The target is a thioredoxin family protein from Trichomonas vaginalis.

Target sequence: MKEDPAVKTFKGTFEELKALVQQSHKLFVVDFFANWAIPSKRLLPHLSEIAKEHPDVEVIRIDIDKNEDISDHYQIVSVPHIKLLKSVTNNDFMEVAFVNGCQPDAIRSKIAQFN

Starting nanobody, with residues numbered sequentially along the chain: QVQLVESGGGLVQAGGSLRLSCAVSGRTSNIVRVGWFRQAPGKEREFVATISWRSGSALYADSVKGRFTISRDTAKNMVFLQMNSLKIEDTALYYCAVLDSDKDSDEDREFGFDYWGQGTQVTVSS

Predicted structure:
């Protein structure tokens, strides 16, 4: 599946990701993915559904091979790995939850808990 | 413009060990990731392990975690797969593959990897 307008592929640096999350009041659902991992490919249509169910949430994808500074920062050791990020005080952001693997209903549950 | 030659396959008893090698040659300046994949008869090709060329960070399929170790030698353009505690279900043709930064890897059939070797056979007997 080609790029879905509801699920955008992020192509910036870690500092640009930080700025994106800090400037938004939305919950960010961030899918760390790899094209070589079948579970990552399987997750994408489910992320499209989740993004449409929650227009108040920002759903993005980060290719671990094209964003090595970000994937190294988070020490990504499995894919897909889904982080939920929110802005906090002091011009920073925090990870409020994560999900490992292709688990769409777990992602939905975390969104309900932290949105 | 990247060539891959796997070696080190063979026949081994269950519980044994084997070390696969992948020699990478040609235009190697844009290697992002090298991986091992395998295909058993009648099954689809599956991911086994990958290693980042820059950082050396490795990722593994759940079925091989704790038993297999991927490593690389960037000076020699070599990638290795140490396979321990081998099981009959590890029997497969093992492929080395390279992900290159200059290629658009949106095509799903090859797991997004751009160059592939011809494979080396691993056969695990009881």
């Amino acid at each position: 599946m080609k790029e879905d307008p509801a699920v955008k592929t992020f192509k910036g640096t870690f500092e640009e990701l930080k700025a994106l999350v800090q400037q938004s009041h939305k919950l960010f659902v961030v899918d760390f993915f790899a094209n070589w991992a079948i579970p990552s490919k399987r997750l994408l249509p489910h992320l499209s559904e989740i993004a449409k169910e929650h227009p108040d949430v920002e759903v993005i994808r980060i290719d671990i091979d094209k964003n090595e500074d970000i994937s190294d920062h988070y020490q990504i050791v499995s894919v897909p790995h889904i982080k939920l990020l929110k802005s906090v005080t002091n011009n920073d952001f925090m990870e409020v939850a994560f999900v490992n693997g292709c688990q769409p209903d777990a992602i939905r549950s975390k969104i309900a808990q932290f949105n | 413009q990247v060539q891959l030659v796997e070696s080190g396959g063979g026949l081994v008893q269950a519980g044994g060990s084997l070390r696969l090698s992948c020699a990478v040659s040609g235009r190697t300046s844009n290697i992002v990731r090298v991986g091992w994949f395998r295909q058993a008869p009648g099954k689809e090709r599956e991911f086994v392990a990958t290693i980042s060329w820059r950082s050396g960070s490795a990722l593994y399929a759940d079925s091989v975690k704790g038993r297999f170790t991927i490593s690389r030698d960037t000076a020699k353009n070599m990638v290795f797969l140490q396979m321990n505690s081998l099981k009959i279900e590890d029997t497969a043709l093992y492929y080395c593959a390279v992900l290159d930064s200059d290629k658009d890897s949106d095509e799903d059939r090859e797991f997004g990897f751009d160059y592939w070797g011809q494979g080396t056979q691993v056969t695990v007997s009881s």

The structures and binding outcomes described here are all computed predictions, not measurements.

What does Ser55→Asn do in the binder's CDR2?

It is predicted to impair binding. Serine only grazes the target's Asp72, and the mutant cannot be placed on the target with confidence. The larger amide may fit the loop poorly, but so faint a contact explains little. The starting design remains the running best.

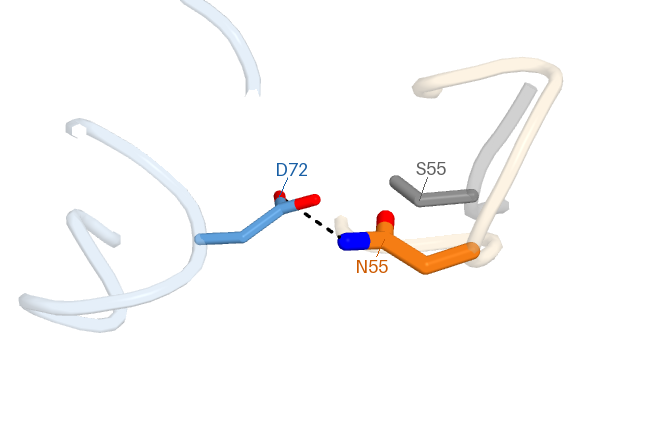
Ser55→Asn beside the target's Asp72, with the old side chain in gray, the new one in orange and target residues in blue. These views use one predicted model apiece and draw its polar contacts as dashes; some don't hold up in repeat predictions, and the text doesn't count them.

How does Arg54→Glu, one position earlier, fare?

The result is a large predicted loss. Arginine lies against the target's Glu68 and forms a salt bridge with its Asp72, whereas the mutant has no reliable binding pose. The edit removes a positive partner for this acidic patch and probably adds repulsion.

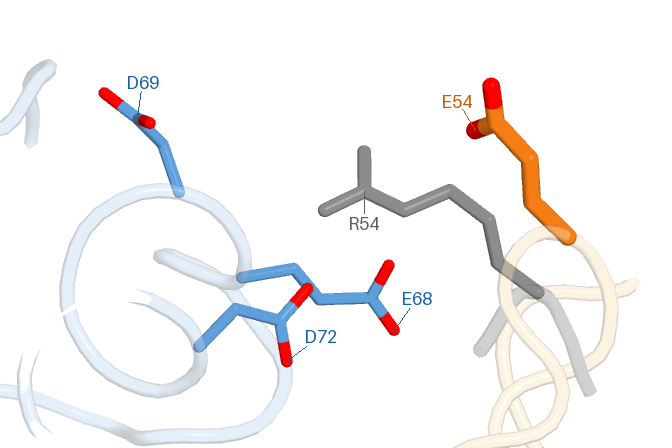
Arg54→Glu with the target's Glu68, Asp69 and Asp72.

What happens with Arg33→Val in CDR1?

It is predicted to diminish binding sharply. Arg33 presses against the target's Trp36 and Asp65 and forms a salt bridge with the latter. With valine, the complex is too uncertain to read. A short, branched side chain presumably cannot replace arginine's reach and charged tip.

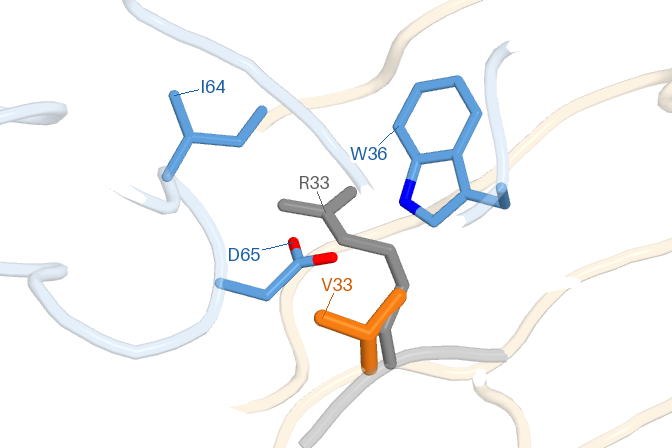
Arg33→Val with the target's Trp36, Ile64 and Asp65.

And the neighboring edit, Val32→His?

This mutant scores below the running best. Valine rests against the target's Asp65, while histidine leaves the pose unresolved. A bulkier, more polar ring may be awkward in a space that suits a compact side chain.

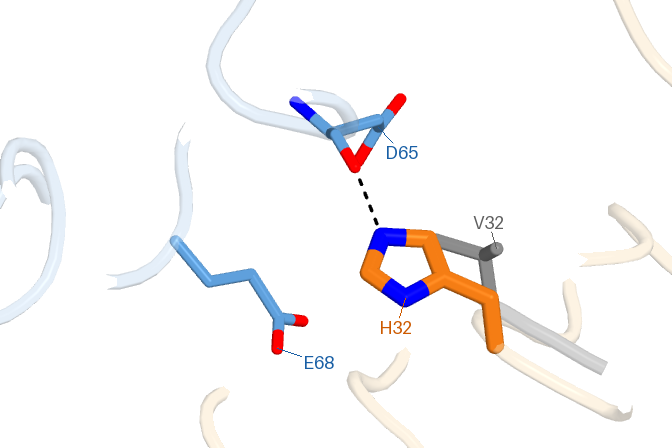
Val32→His with the target's Asp65 and Glu68.

What is the effect of Arg33→Tyr?

It is predicted to be very damaging. Tyrosine could in principle stack on the target's Trp36, but it cannot keep arginine's salt bridge to Asp65, and no dependable pose emerges. Aromatic bulk appears to be a poor substitute here.

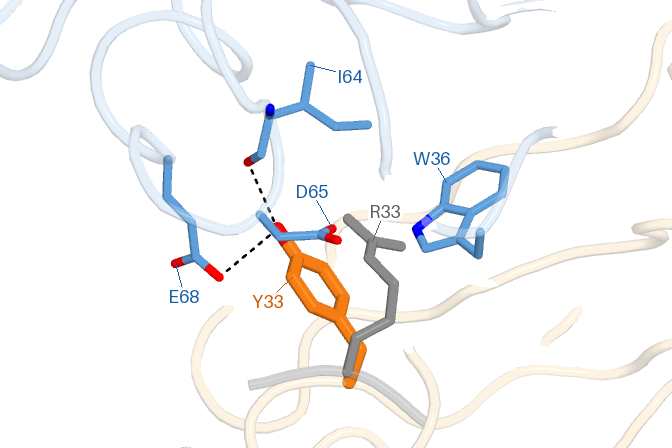
Arg33→Tyr with the target's Trp36, Ile64, Asp65 and Glu68.

Where does Leu59→Arg, in CDR2, leave the design?

It scores far below the running best. Leucine nestles against the target's Trp36, Val77 and Ser78, and the mutant has no convincing placement. This surface is largely nonpolar, so it probably offers little compensation for stripping water from a charged group.

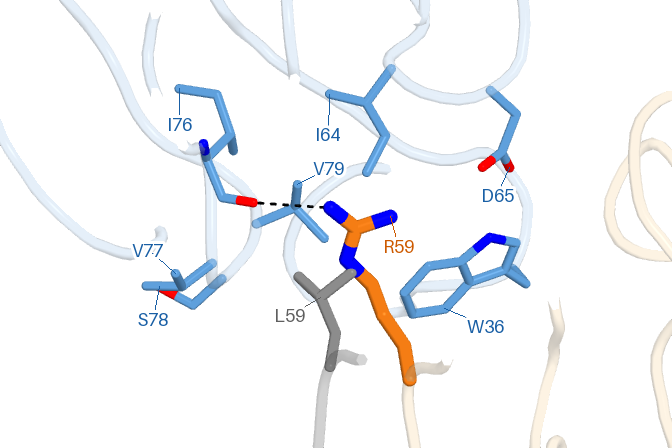
Leu59→Arg with the target's Trp36, Ile64, Val77, Ser78 and Val79.

What comes of Arg54→Asn?

This edit is predicted to impair binding severely. Asparagine is too short to mimic arginine's contact with the target's Glu68, cannot form the salt bridge to Asp72, and leaves the pose in doubt. Since a neutral replacement also does badly, arginine itself seems to contribute, beyond merely avoiding repulsion.

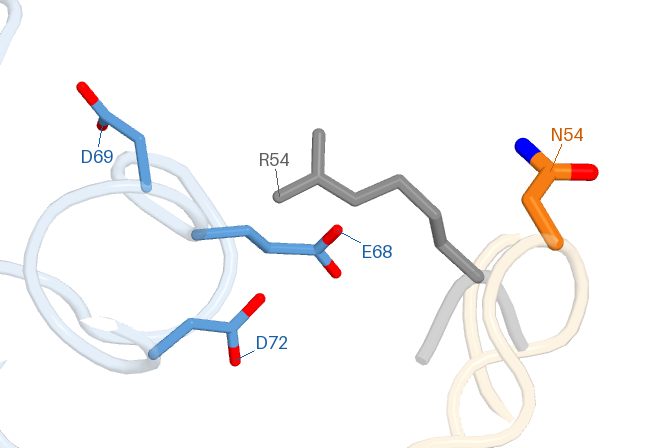
Arg54→Asn with the target's Glu68, Asp69 and Asp72.

Does Asp106→Tyr in CDR3 change anything?

It is predicted to be tolerated, scoring about level with the running best. Neither side chain touches the target consistently in these models, which may be why. Elsewhere, the binder's Leu59 picks up the target's Ile64, while its Phe111 loses a backbone hydrogen bond to the target's Trp36. The edit is not kept.

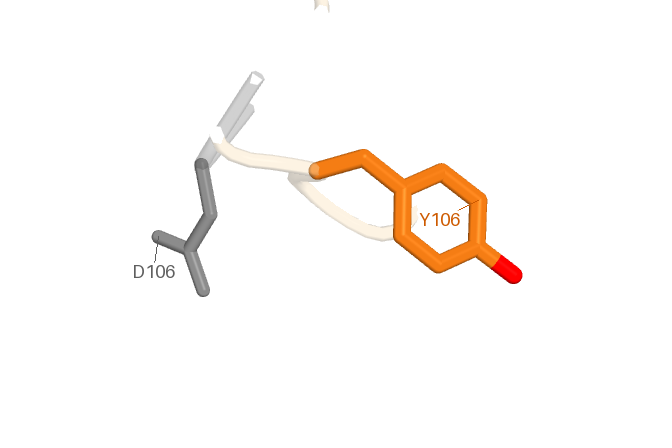
Asp106→Tyr, with the old binder laid onto the new pose and no target residue near enough to be drawn.

How does the design respond to Arg33→Gly?

A large predicted loss follows. Glycine gives up the side chain that met the target's Trp36 and Asp65, salt bridge included, and the binder finds no trustworthy pose. Added backbone flexibility may also unsettle CDR1.

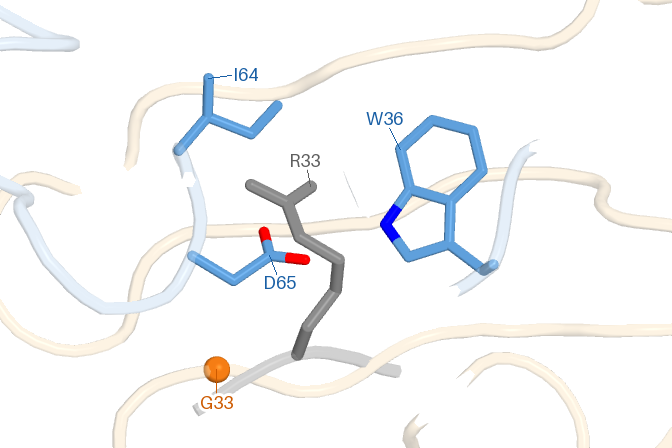
Arg33→Gly with the target's Trp36, Ile64 and Asp65.

What about Phe111→Ile in CDR3?

It is predicted to boost binding greatly and becomes the running best. Phenylalanine both touches the target's Trp36 and shares a backbone hydrogen bond with it. Isoleucine keeps only the packing, but the binder's Leu59 now also reaches the target's Ile64 and Val79. The smaller hydrophobic side chain may let the nanobody seat more snugly, although these contacts alone do not explain the size of the gain.

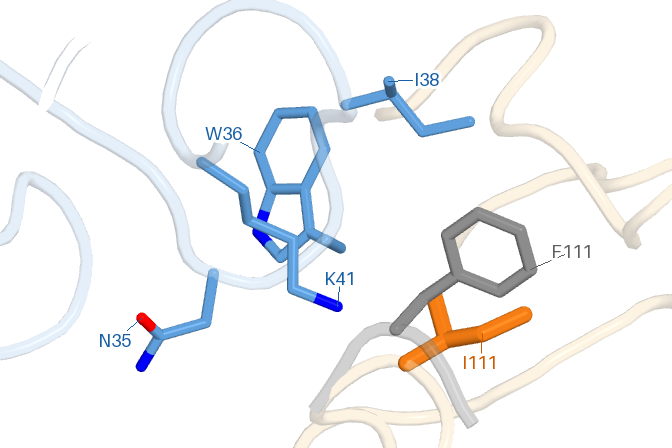
Phe111→Ile with the target's Asn35, Trp36, Ile38 and Lys41.

What does adding Phe113→Met do in the same loop?

It brings a predicted gain and joins Ile111 in the running best. Methionine contacts the target's Trp36, as phenylalanine did. Elsewhere, the binder's Glu44 meets the target's Ile38, its Arg54 forms a salt bridge with Glu68, and its Arg109 makes a hydrogen bond, involving backbone, to Lys41. A flexible hydrophobic chain may mold to the tryptophan more easily than a rigid ring.

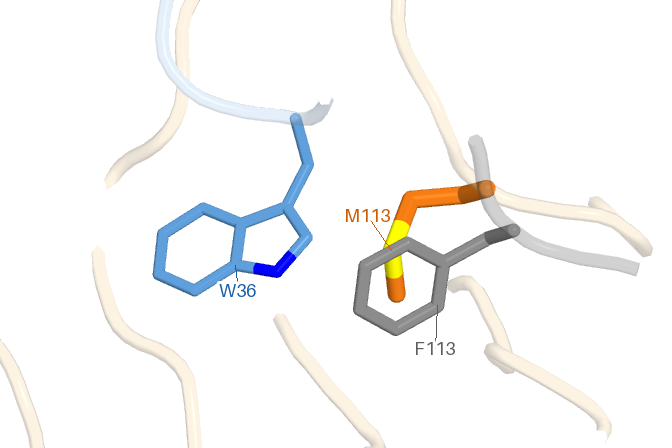
Phe113→Met with the target's Trp36.

How does Ser52→Tyr in CDR2 compare?

It scores far below the running best. Serine hydrogen-bonds to the target's Glu68, whereas tyrosine merely leans on it. The binder also loses Leu59's contact with the target's Ile64, Arg109's bond to Lys41 and Gly112's backbone bond to Asn35. Such scattered losses suggest that the large ring nudges the whole nanobody out of position.

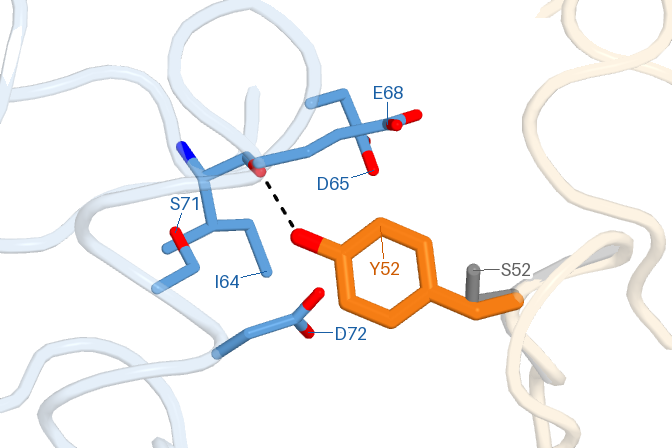
Ser52→Tyr with the target's Ile64, Asp65, Glu68, Ser71 and Asp72.

What follows from the charge reversal Glu107→Lys in CDR3?

Predicted binding is essentially unchanged, and the edit is not carried forward. Glutamate just brushes the target's Asn35, Lys41 and Arg61, and lysine is similarly loose against Asn35 and Lys66. Charge seems to matter little at this peripheral position.

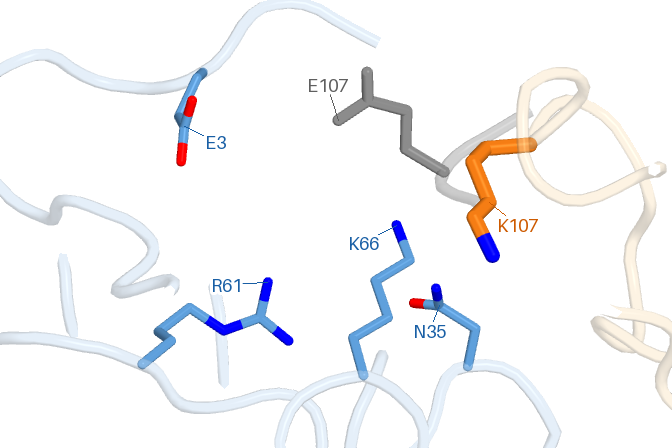
Glu107→Lys with the target's Glu3, Asn35, Arg61 and Lys66.

What is the verdict on Arg33→Lys?

It is predicted to be highly damaging. Lysine retains the packing on the target's Trp36 and Asp65, and even the salt bridge. However, the binder's Val32 leaves Asp65 and its Leu59 leaves Ile64 and Val79, while its Glu107 picks up the target's Met1. Positive charge alone appears insufficient: arginine's flat guanidinium group, with its several hydrogen-bond donors, may set the geometry for surrounding contacts.

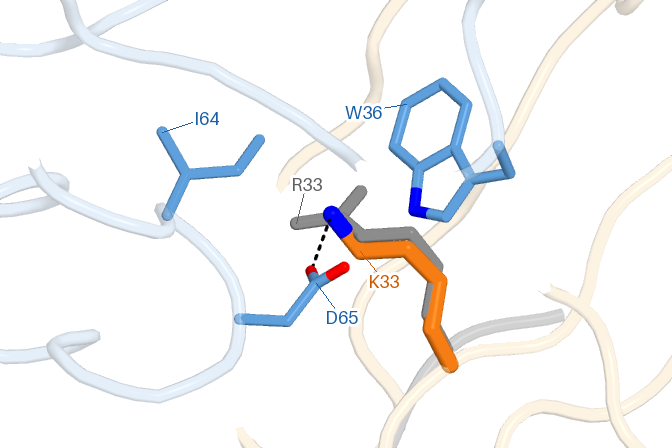
Arg33→Lys with the target's Trp36, Ile64 and Asp65.

How does Leu59→Asn turn out?

It is predicted to diminish binding substantially. Leucine by now touches the target's Trp36, Ile64, Val77, Ser78 and Val79. Asparagine keeps Trp36 and Val77 and hydrogen-bonds to the Ser78 backbone, but gives up Ile64 and Val79. The binder's Glu44 also parts from the target's Ile38. As with arginine here, a polar group seems a poor trade for hydrophobic packing.

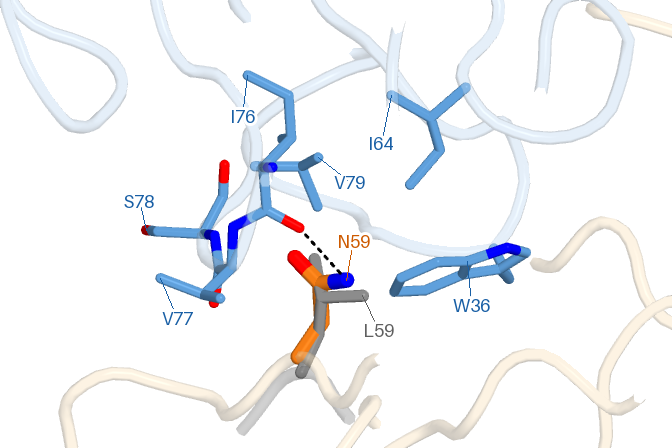
Leu59→Asn with the target's Trp36, Ile64, Ile76, Val77, Ser78 and Val79.

What does Ser57→Arg do in CDR2?

It is predicted to improve binding and is kept. Serine makes no consistent contact, but arginine forms a salt bridge with the target's Asp72, hydrogen-bonds to the backbones of Ser71 and Ile76, and lies against Asp72, Gln75 and Val77. These additions apparently outweigh several costs. The binder's Arg54 loses its salt bridge to the target's Glu68, its Ile111 loses contact with Trp36, and its Arg109 loses the bond to Lys41 and approaches the like-charged Lys66.

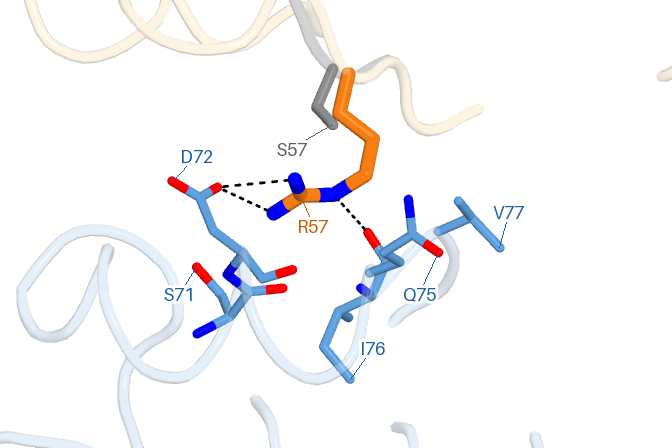
Ser57→Arg with the target's Ser71, Asp72, Gln75, Ile76 and Val77.

Which design is best overall?

The one carrying Ser57→Arg/Phe111→Ile/Phe113→Met scores far above the start, and its interface is predicted with confidence.

Final sequence: QVQLVESGGGLVQAGGSLRLSCAVSGRTSNIVRVGWFRQAPGKEREFVATISWRSGRALYADSVKGRFTISRDTAKNMVFLQMNSLKIEDTALYYCAVLDSDKDSDEDREIGMDYWGQGTQVTVSS

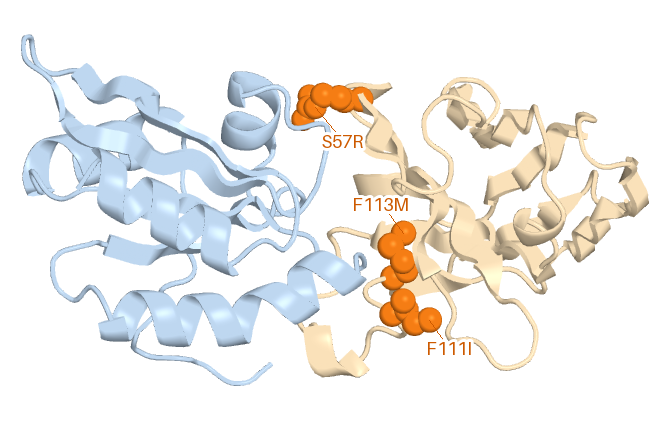
The whole final complex, with the target in pale blue, the binder in pale orange and side chains that differ from the start as orange spheres.

What does this target want from a binder?

The predictions favor a largely hydrophobic cradle for the target's Trp36, built from the binder's Phe37, Phe47, Thr50, Leu59 and Met113 together with Arg33. Leu59 extends this packing to the target's Ile64, Val77 and Val79. At binder positions 111 and 113, isoleucine and methionine are preferred to phenylalanine.

For the target's acidic residues, the models favor arginines: Arg33 at Asp65, flanked by the binder's Val32 and Leu99, and Arg54 and Arg57 at Asp72. Binder positions 106 and 107 each tolerate the replacement tried, although Asp106 does engage the target's Asn35 and Lys66 in the final model.

The predictions argue against replacing the binder's Arg54 or Arg33, the latter even with lysine, against polar or charged side chains at position 59, and against added bulk at positions 32, 52 and 55.